The target is a DUF1997 domain-containing protein from an unclassified Synechococcus.

Target sequence: MTLRCADTHVCEVSIRSADRRTLVDLLSDPQATMEALLDRKKLTSLPGHRFRYQSSPYRILSFNLQPEVVFAAVWTGQALQIEFERCEIHGLGGVQKAVSFECRATLTPFESLIRASASAELALASRQALFILPDAMILSIGRKSLQLVFARLERRCQKRLRKAVMQRR

Starting binder: MSKKKKVTKKEVIKELLAIHVSASGPFGIDIESGDDDDDDLKEFLKELEKDLKEIEKYLKKKGLFKDDDDDDDD

This is the structural model for those sequences.
């Protein structure tokens, strides 16, 4: 039995000193945009408009974790479309396979703003320890985790896109 | 009623990490260097702890928690 939760988030990054051409110059260069949004030292270009982003290793309690994601970023002529693949979390073993995450995001330039939208879904295909919890409790945890990631991505977009655009004026 | 299936704290934490870290991926909890703002990691740990406390409360109430040492007779 698979539990699923999904959410969508939209935010707007206002950059009053920039014009649309400057925003398009950035967003039409997926590598430059990803390097602005992420730590460029951890970003690797792959064939097919794809990138690998690998976190530094970190420790939570007794677990040593290192998440890694592969995603595509493609300029459509109108917007930068980003599609995330399943995240691999080194350090969780087989438990990671019980959870899947899908996410799509779009960055669209306008006259003095970039609209960022994202939609994501978590699916829990099997639950080895958590199966004894009520489904509603697990879904609440899943929805909260989606809201947290959207809040963090929005803060990153607000800070990093504005900075990258200002540097290109 | 014979034996209840029980779980340990470590098993619960591991699956909670699978949920939270899968949703965050490297983008959500990869702490930015160069800023004094470690709020993302602190926020992540705070929310994980809240989930764990909620689950522990439920499991203790149902008698399903395996890791009940000497500190729970209050």
């Amino acid at each position: 039995m698979t539990l699923r939760c999904a959410d969508t988030h939209v935010c707007e990054v206002s950059i009053r000193s920039a014009d649309r051409r400057t925003l398009v110059d950035l967003l039409s260069d997926p590598q430059a945009t990803m390097e602005a949004l992420l730590d460029r030292k951890k970003l690797t270009s792959l064939p097919g408009h794809r990138f690998r982003y690998q976190s530094s290793p970190y420790r939570i309690l007794s677990f040593n974790l290192q998440p890694e994601v592969v995603f595509a970023a493609v300029w459509t002529g109108q917007a930068l479309q980003i599609e995330f693949e399943r995240c691999e979390i080194h350090g969780l073993g087989g438990v990671q396979k019980a959870v899947s995450f899908e996410c799509r995001a779009t960055l669209t330039p306008f006259e003095s703003l970039i609209r960022a939208s994202a939609s994501a879904e978590l699916a829990l295909a099997s639950r080895q320890a958590l199966f004894i919890l009520p489904d509603a409790m697990i879904l609440s945890i899943g929805r909260k985790s989606l809201q947290l990631v959207f809040a963090r991505l929005e803060r990153r977009c607000q800070k990093r896109l504005r900075k990258a655009v200002m540097q290109r004026r | 009623m014979s034996k209840k299936k029980k779980v340990t704290k470590k098993e619960v934490i591991k699956e909670l990490l699978a949920i939270h870290v899968s949703a965050s991926g490297p983008f959500g909890i990869d702490i930015e260097s160069g800023d004094d703002d470690d709020d993302d990691l602190k926020e992540f740990l705070k929310e994980l702890e809240k989930d764990l406390k909620e689950i522990e409360k439920y499991l203790k109430k149902k008698g399903l928690f395996k890791d009940d040492d000497d500190d729970d007779d209050d």

All structures and binding outcomes here are computed predictions, not measurements.

## Mutant 1

Problem. Binder L16 touches target I141, I19 grazes a patch including target V99 and L122, and L59 rests on target I132 and L133. What does L16F/I19H/L59A do?

Solution. Predicted binding is weaker, so the starting binder remains the parent. F16 keeps I141, H19 meets V99 and L122, and A59 hardly reaches I132. Lost packing at 59 or a polar ring in a greasy patch could be responsible.

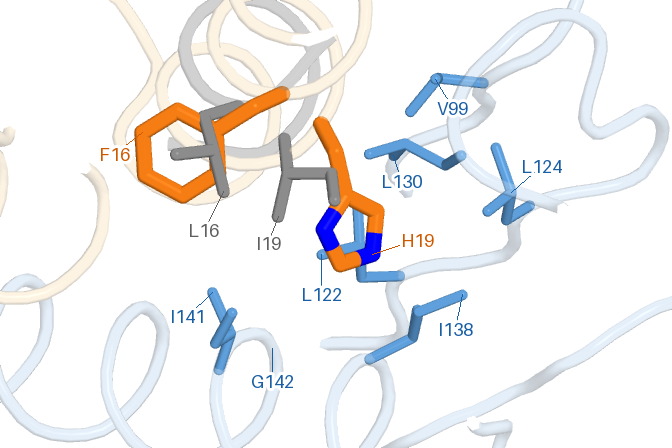
Binder I19H and L16F near target V99, L122 and I141, with old side chains gray, new ones orange and target residues blue. Here and below, any dashes link polar atoms that lie close in one sampled model; the text goes by what most predictions agree on, which may be fewer bonds.

## Mutant 2

Problem. In helix 1, binder I13 contacts target L61 and F63, K14 contacts F63, L92 and V95, and P26 lies against Y53, S55 and P67 through V69. How does I13H/K14R/P26S fare?

Solution. It is predicted to boost binding and becomes the parent. H13 retains L61, R14 keeps the lysine's partners, and S26 sits against target F84 and F101 instead. Removing proline may let the helix settle differently, although no replacement is tested alone.

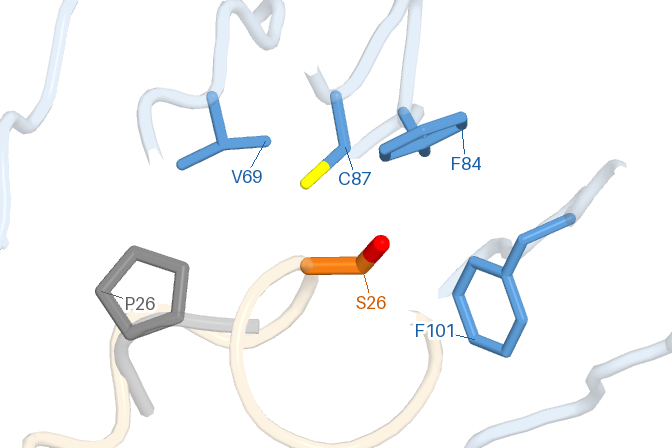
Binder P26S near target F84 and F101, with the old binder overlaid on the new pose.

## Mutant 3

Problem. Binder Y58, in helix 2, lies against target L133, P134 and M137. Does Y58F change anything?

Solution. The replacement is predicted to be neutral, and the parent stands. Phenylalanine touches the same residues, suggesting that the ring does the work and the hydroxyl is dispensable.

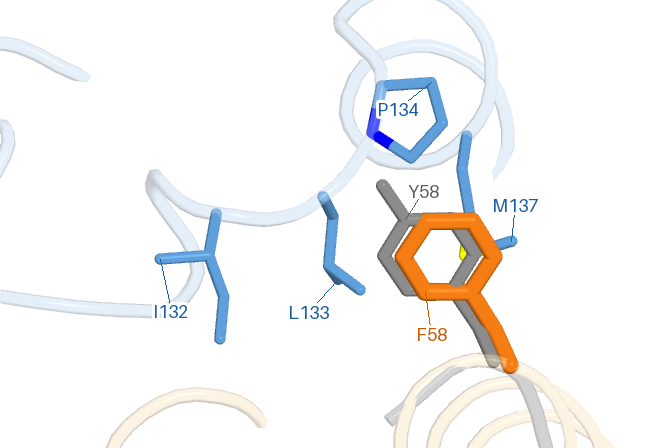
Binder Y58F beside target L133, P134 and M137.

## Mutant 4

Problem. Binder E15 touches target V95, A129 and L130, hydrogen bonding to the L130 backbone. Binder V21 touches target I89, while D35, in the central loop, has no stable partner. What follows from E15F/V21M/D35M?

Solution. Predicted binding is stronger, making this the new parent. F15 nestles against target F131, L133 and I138, M21 adds target Y58, and M35 reaches target L38, D39, R156 and R160. Each plausibly buries more nonpolar surface, but their contributions cannot be separated.

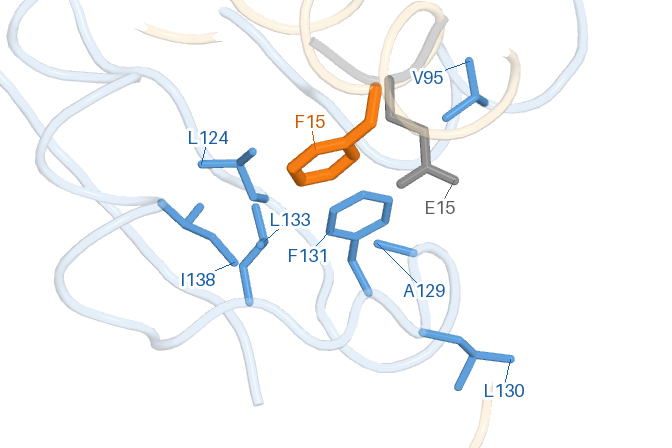
Binder E15F among target L130, F131, L133 and I138.

## Mutant 5

Problem. Binder D30 forms a salt bridge with target K42 and hydrogen bonds with Y53 and R152. Binder K5 only brushes target I132, and F44 brushes I60, L148 and R152. What is the effect of K5R/D30K/F44V?

Solution. The mutant is predicted to be deleterious and is dropped. K30 merely touches Y53, R5 has no lasting contact, and V44 skims L148. The likeliest cause is the charge reversal, which replaces attraction to K42 with possible repulsion.

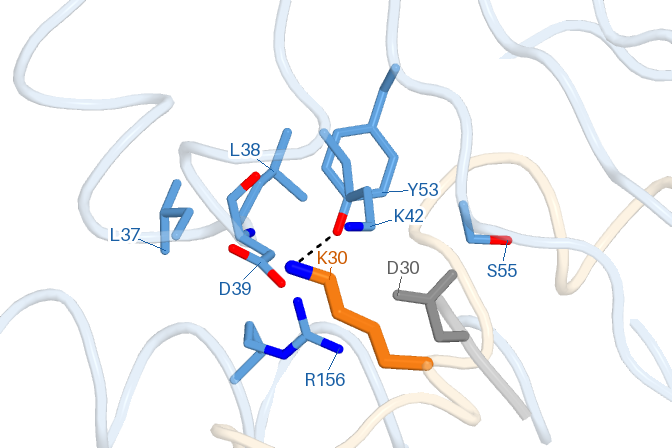
Binder D30K near target K42 and Y53.

## Mutant 6

Problem. Binder L17 sits against target I60, L61 and F63. In the loop, binder I29 touches target R152, and M35 touches L38, D39, R156 and R160. How does L17I/I29E/M35F compare with the parent?

Solution. Predicted binding is far weaker, and the parent is kept. E29 makes only glancing contacts, and F35 trades the methionine's partners for R152. I17 actually adds target L65 and L92, so contacts do not explain any cost there. Poorer loop packing may contribute, as may isoleucine's less helix-friendly branched shape.

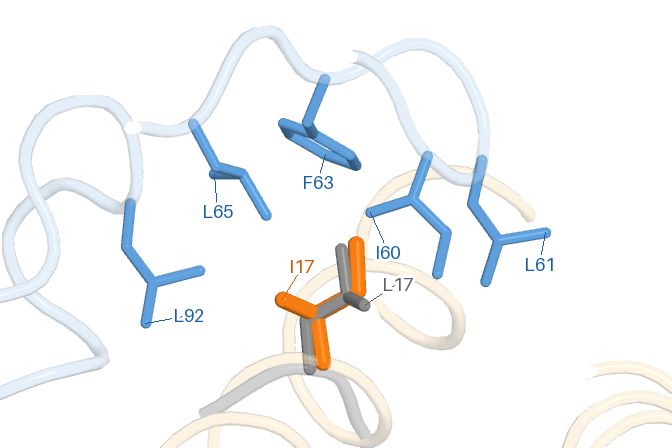
Binder L17I among target I60, L61, F63, L65 and L92.

## Mutant 7

Problem. Binder E11 grazes target F131, A18 touches V95, and D40 pairs with R155. What happens with E11L/A18V/D40N?

Solution. This combination is predicted to diminish binding and is set aside. L11 finds no steady partner, while V18 adds target L92, Q96 and V99. N40 hydrogen bonds to R155 but cannot form a salt bridge. That lost charge may matter, or valine may crowd its site.

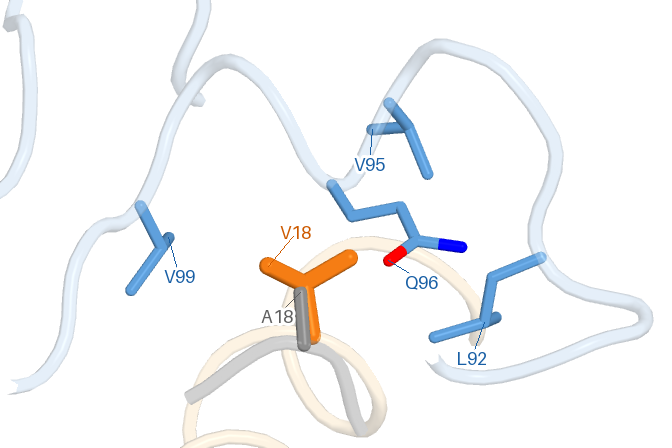
Binder A18V near target L92, V95, Q96 and V99.

## Mutant 8

Problem. Binder I31, in the central loop, leans on target Y58. What does I31P do?

Solution. The replacement is predicted to be beneficial and is carried forward. P31 still touches target Y58, while binder S33 gains target D39 and M35 gains Y53, though a few other contacts disappear. Proline restricts the backbone and may hold the loop in a shape that suits the target.

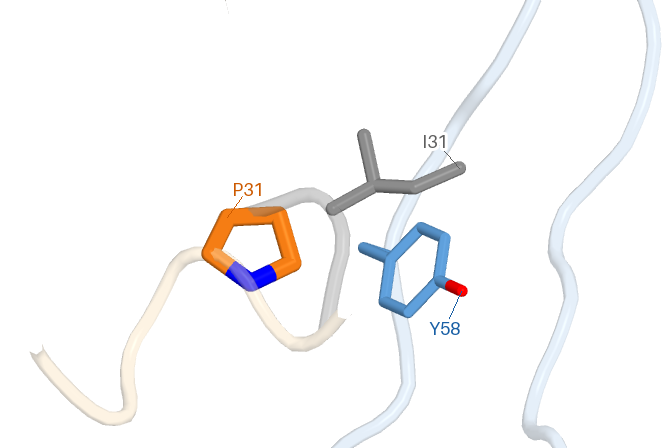
Binder I31P beside target Y58, with the old binder overlaid on the new pose.

## Mutant 9

Problem. Binder L17 contacts target I60, L61, F63 and L65. Binder F27 sits among target F101, C103, V149 and L153, and D51 touches I141 and pairs with K144. What is expected of L17Y/F27L/D51I?

Solution. It is predicted to diminish binding sharply, so the parent stays. Y17 loses L61, L27 loses L153 and a backbone hydrogen bond to target R156, and I51 gives up the salt bridge. Tyrosine may fit the leucine's site poorly, but this mutant alone cannot assign the cause.

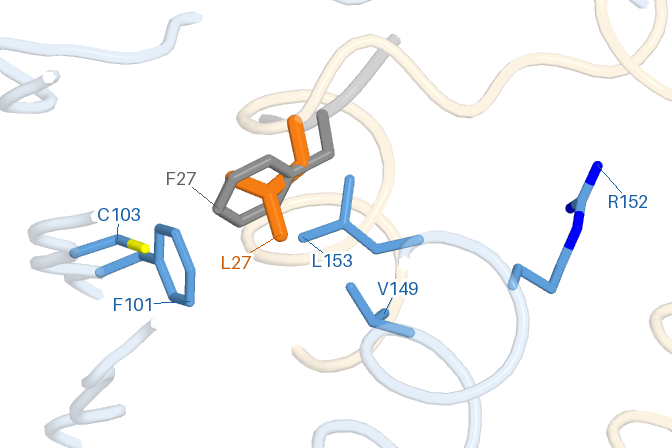
Binder F27L near target F101, C103, V149 and L153.

## Mutant 10

Problem. The parent's F27 contacts target F101, C103, V149 and L153, with a backbone hydrogen bond to R156. What does F27L do alone?

Solution. Predicted binding is essentially unchanged, and F27 is retained. Leucine keeps the packing partners though not the hydrogen bond, so this pocket apparently does not require an aromatic ring. The loss in mutant 9 therefore probably involves L17Y, D51I or the combination.

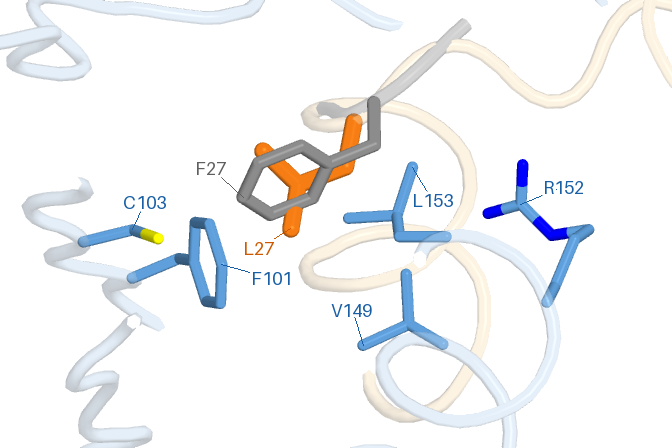
Binder F27L alone among target F101, C103, V149 and L153.

## Mutant 11

Problem. Along helix 1, binder A18 touches target V95, A23 touches F101 and S145, and S26 touches F84 and F101. How does A18Q/A23P/S26A fare?

Solution. The set is predicted to be neutral and is not adopted. Q18 meets L92 and hydrogen bonds to the V95 backbone, and P23 adds target L122, L146 and V149. A26 keeps the serine's partners, hinting that smallness matters more there than a hydroxyl. The added contacts may be offset by proline straining the helix.

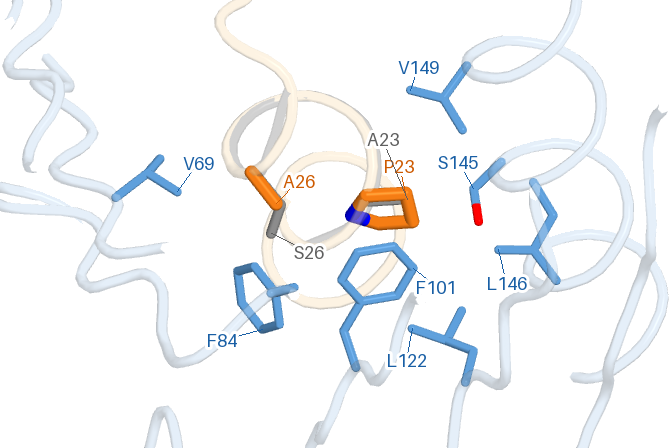
Binder A23P and S26A near target F84, F101, L122 and S145.

## Mutant 12

Problem. Binder K10 rests on target F63, and H13 touches L61 and F63 and hydrogen bonds to S62. Binder I29 touches target R152 and makes a backbone hydrogen bond with target Y58. What does K10D/H13I/I29V do?

Solution. Predicted binding is weaker, and the parent holds. D10 scarcely reaches F63, and I13 packs like histidine but cannot bond to S62. V29 keeps the backbone bond but leans on target Y58 instead of R152. Any of these losses could contribute.

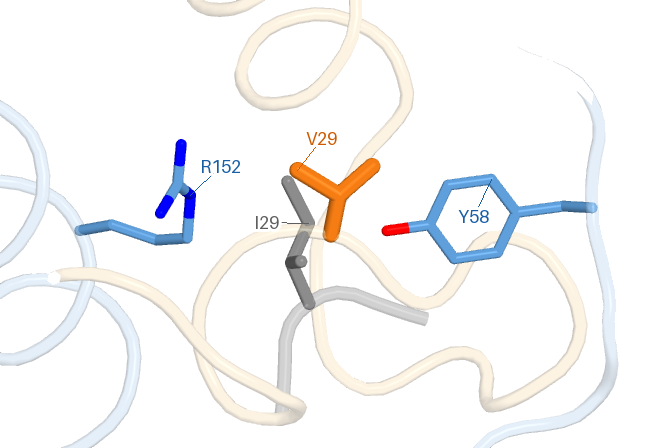
Binder I29V near target Y58 and R152.

## Mutant 13

Problem. Binder L17 occupies the site formed by target I60, L61, F63 and L65. What is the effect of L17K?

Solution. The replacement is predicted to be strongly deleterious and is discarded. K17 hydrogen bonds to the L61 backbone but loses I60 and L65, and neighbouring binder K10, H13 and R14 also shed contacts. Burying a charge here is probably costly. Since the mutants carrying isoleucine or tyrosine also fare much worse in prediction, leucine's shape may matter too.

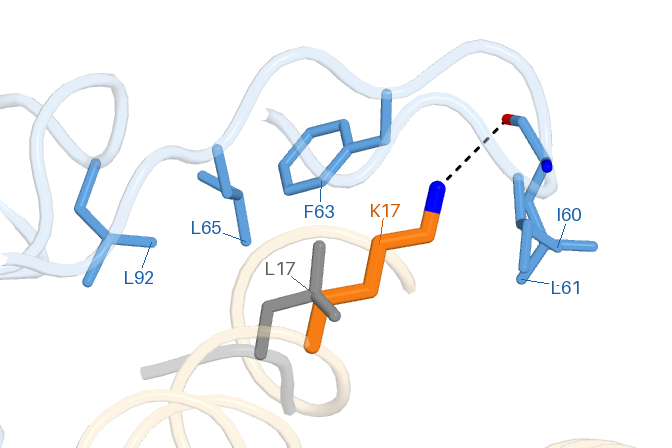
Binder L17K among target I60, L61, F63 and L65.

## Mutant 14

Problem. Binder A23 faces target F101 and S145. How does A23E compare?

Solution. Glutamate is predicted to diminish binding, so alanine stays. E23 reaches target L122 and L146 and hydrogen bonds to S145 and the L146 backbone. Those bonds probably fail to repay the burial of a carboxylate in a largely nonpolar pocket, which accommodates uncharged proline in mutant 11.

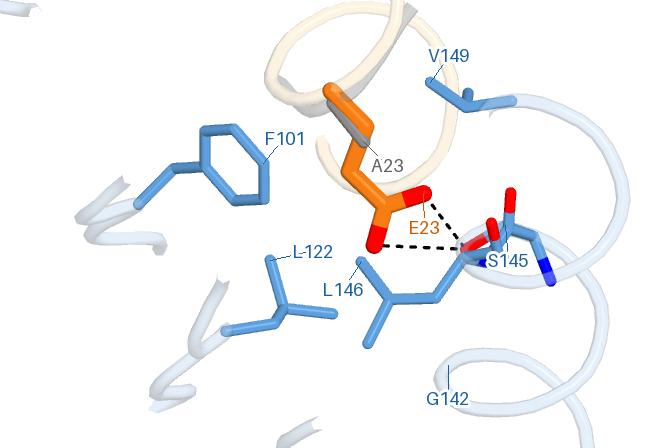
Binder A23E near target F101, L122, S145 and L146.

## Mutant 15

Problem. Binder I29 contacts target R152 and Y58, and D51 contacts I141 and pairs with K144. The binder's own Y58 covers target L133, P134 and M137. What follows from I29F/D51A/Y58F?

Solution. Predicted binding is about the same, and the parent remains. F29 and F58 preserve their predecessors' contacts, while A51 only grazes I141. The lost salt bridge seems dispensable unless another replacement compensates, which points further toward L17Y in mutant 9.

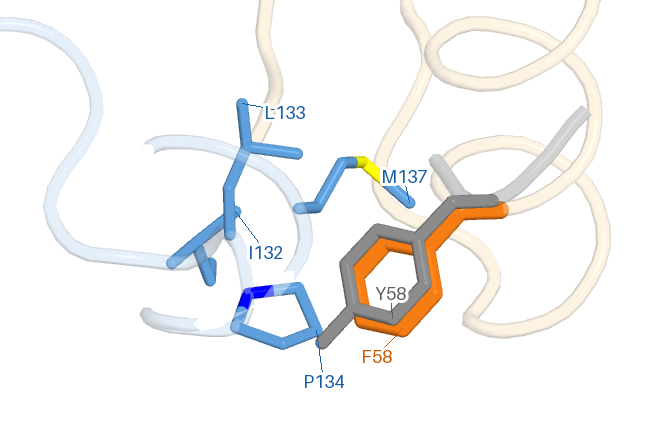
Binder Y58F against target L133, P134 and M137.

## What the predictions favor

The best design is mutant 8, which carries I13H/K14R/E15F/V21M/P26S/I31P/D35M. Its predicted binding is far stronger than the starting binder's, and its interface is modelled with confidence.

Final binder: MSKKKKVTKKEVHRFLLAIHMSASGSFGIDPESGMDDDDDLKEFLKELEKDLKEIEKYLKKKGLFKDDDDDDDD

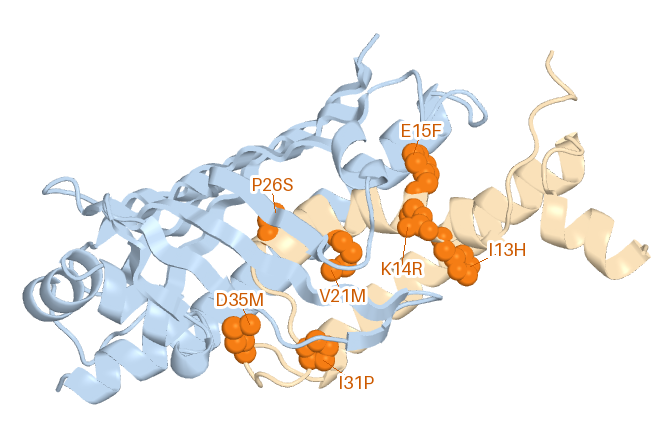
The final complex, with the target pale blue, the binder pale orange and side chains that differ from the start as orange spheres.

The predictions favor a largely nonpolar face on helix 1. Leucine suits binder position 17, against target I60, L61, F63 and L65. Positions 23 and 26 suit small, uncharged residues near target F101, and position 27 takes phenylalanine or leucine. H13, R14, F15 and M21 belong to favorable sets, though their individual roles are unresolved. In helix 2, either tyrosine or phenylalanine at 58 covers target L133, P134 and M137.

In the binder's loop, the predictions favor proline at 31 and, less certainly, methionine at 35. Acids at binder 30 and 40, facing target K42 and R155, appear worth keeping, while the acid at 51 seems optional. The clearest things to avoid are lysine at 17 and glutamate at 23, where new hydrogen bonds do not appear to compensate for placing a charge in a hydrophobic site.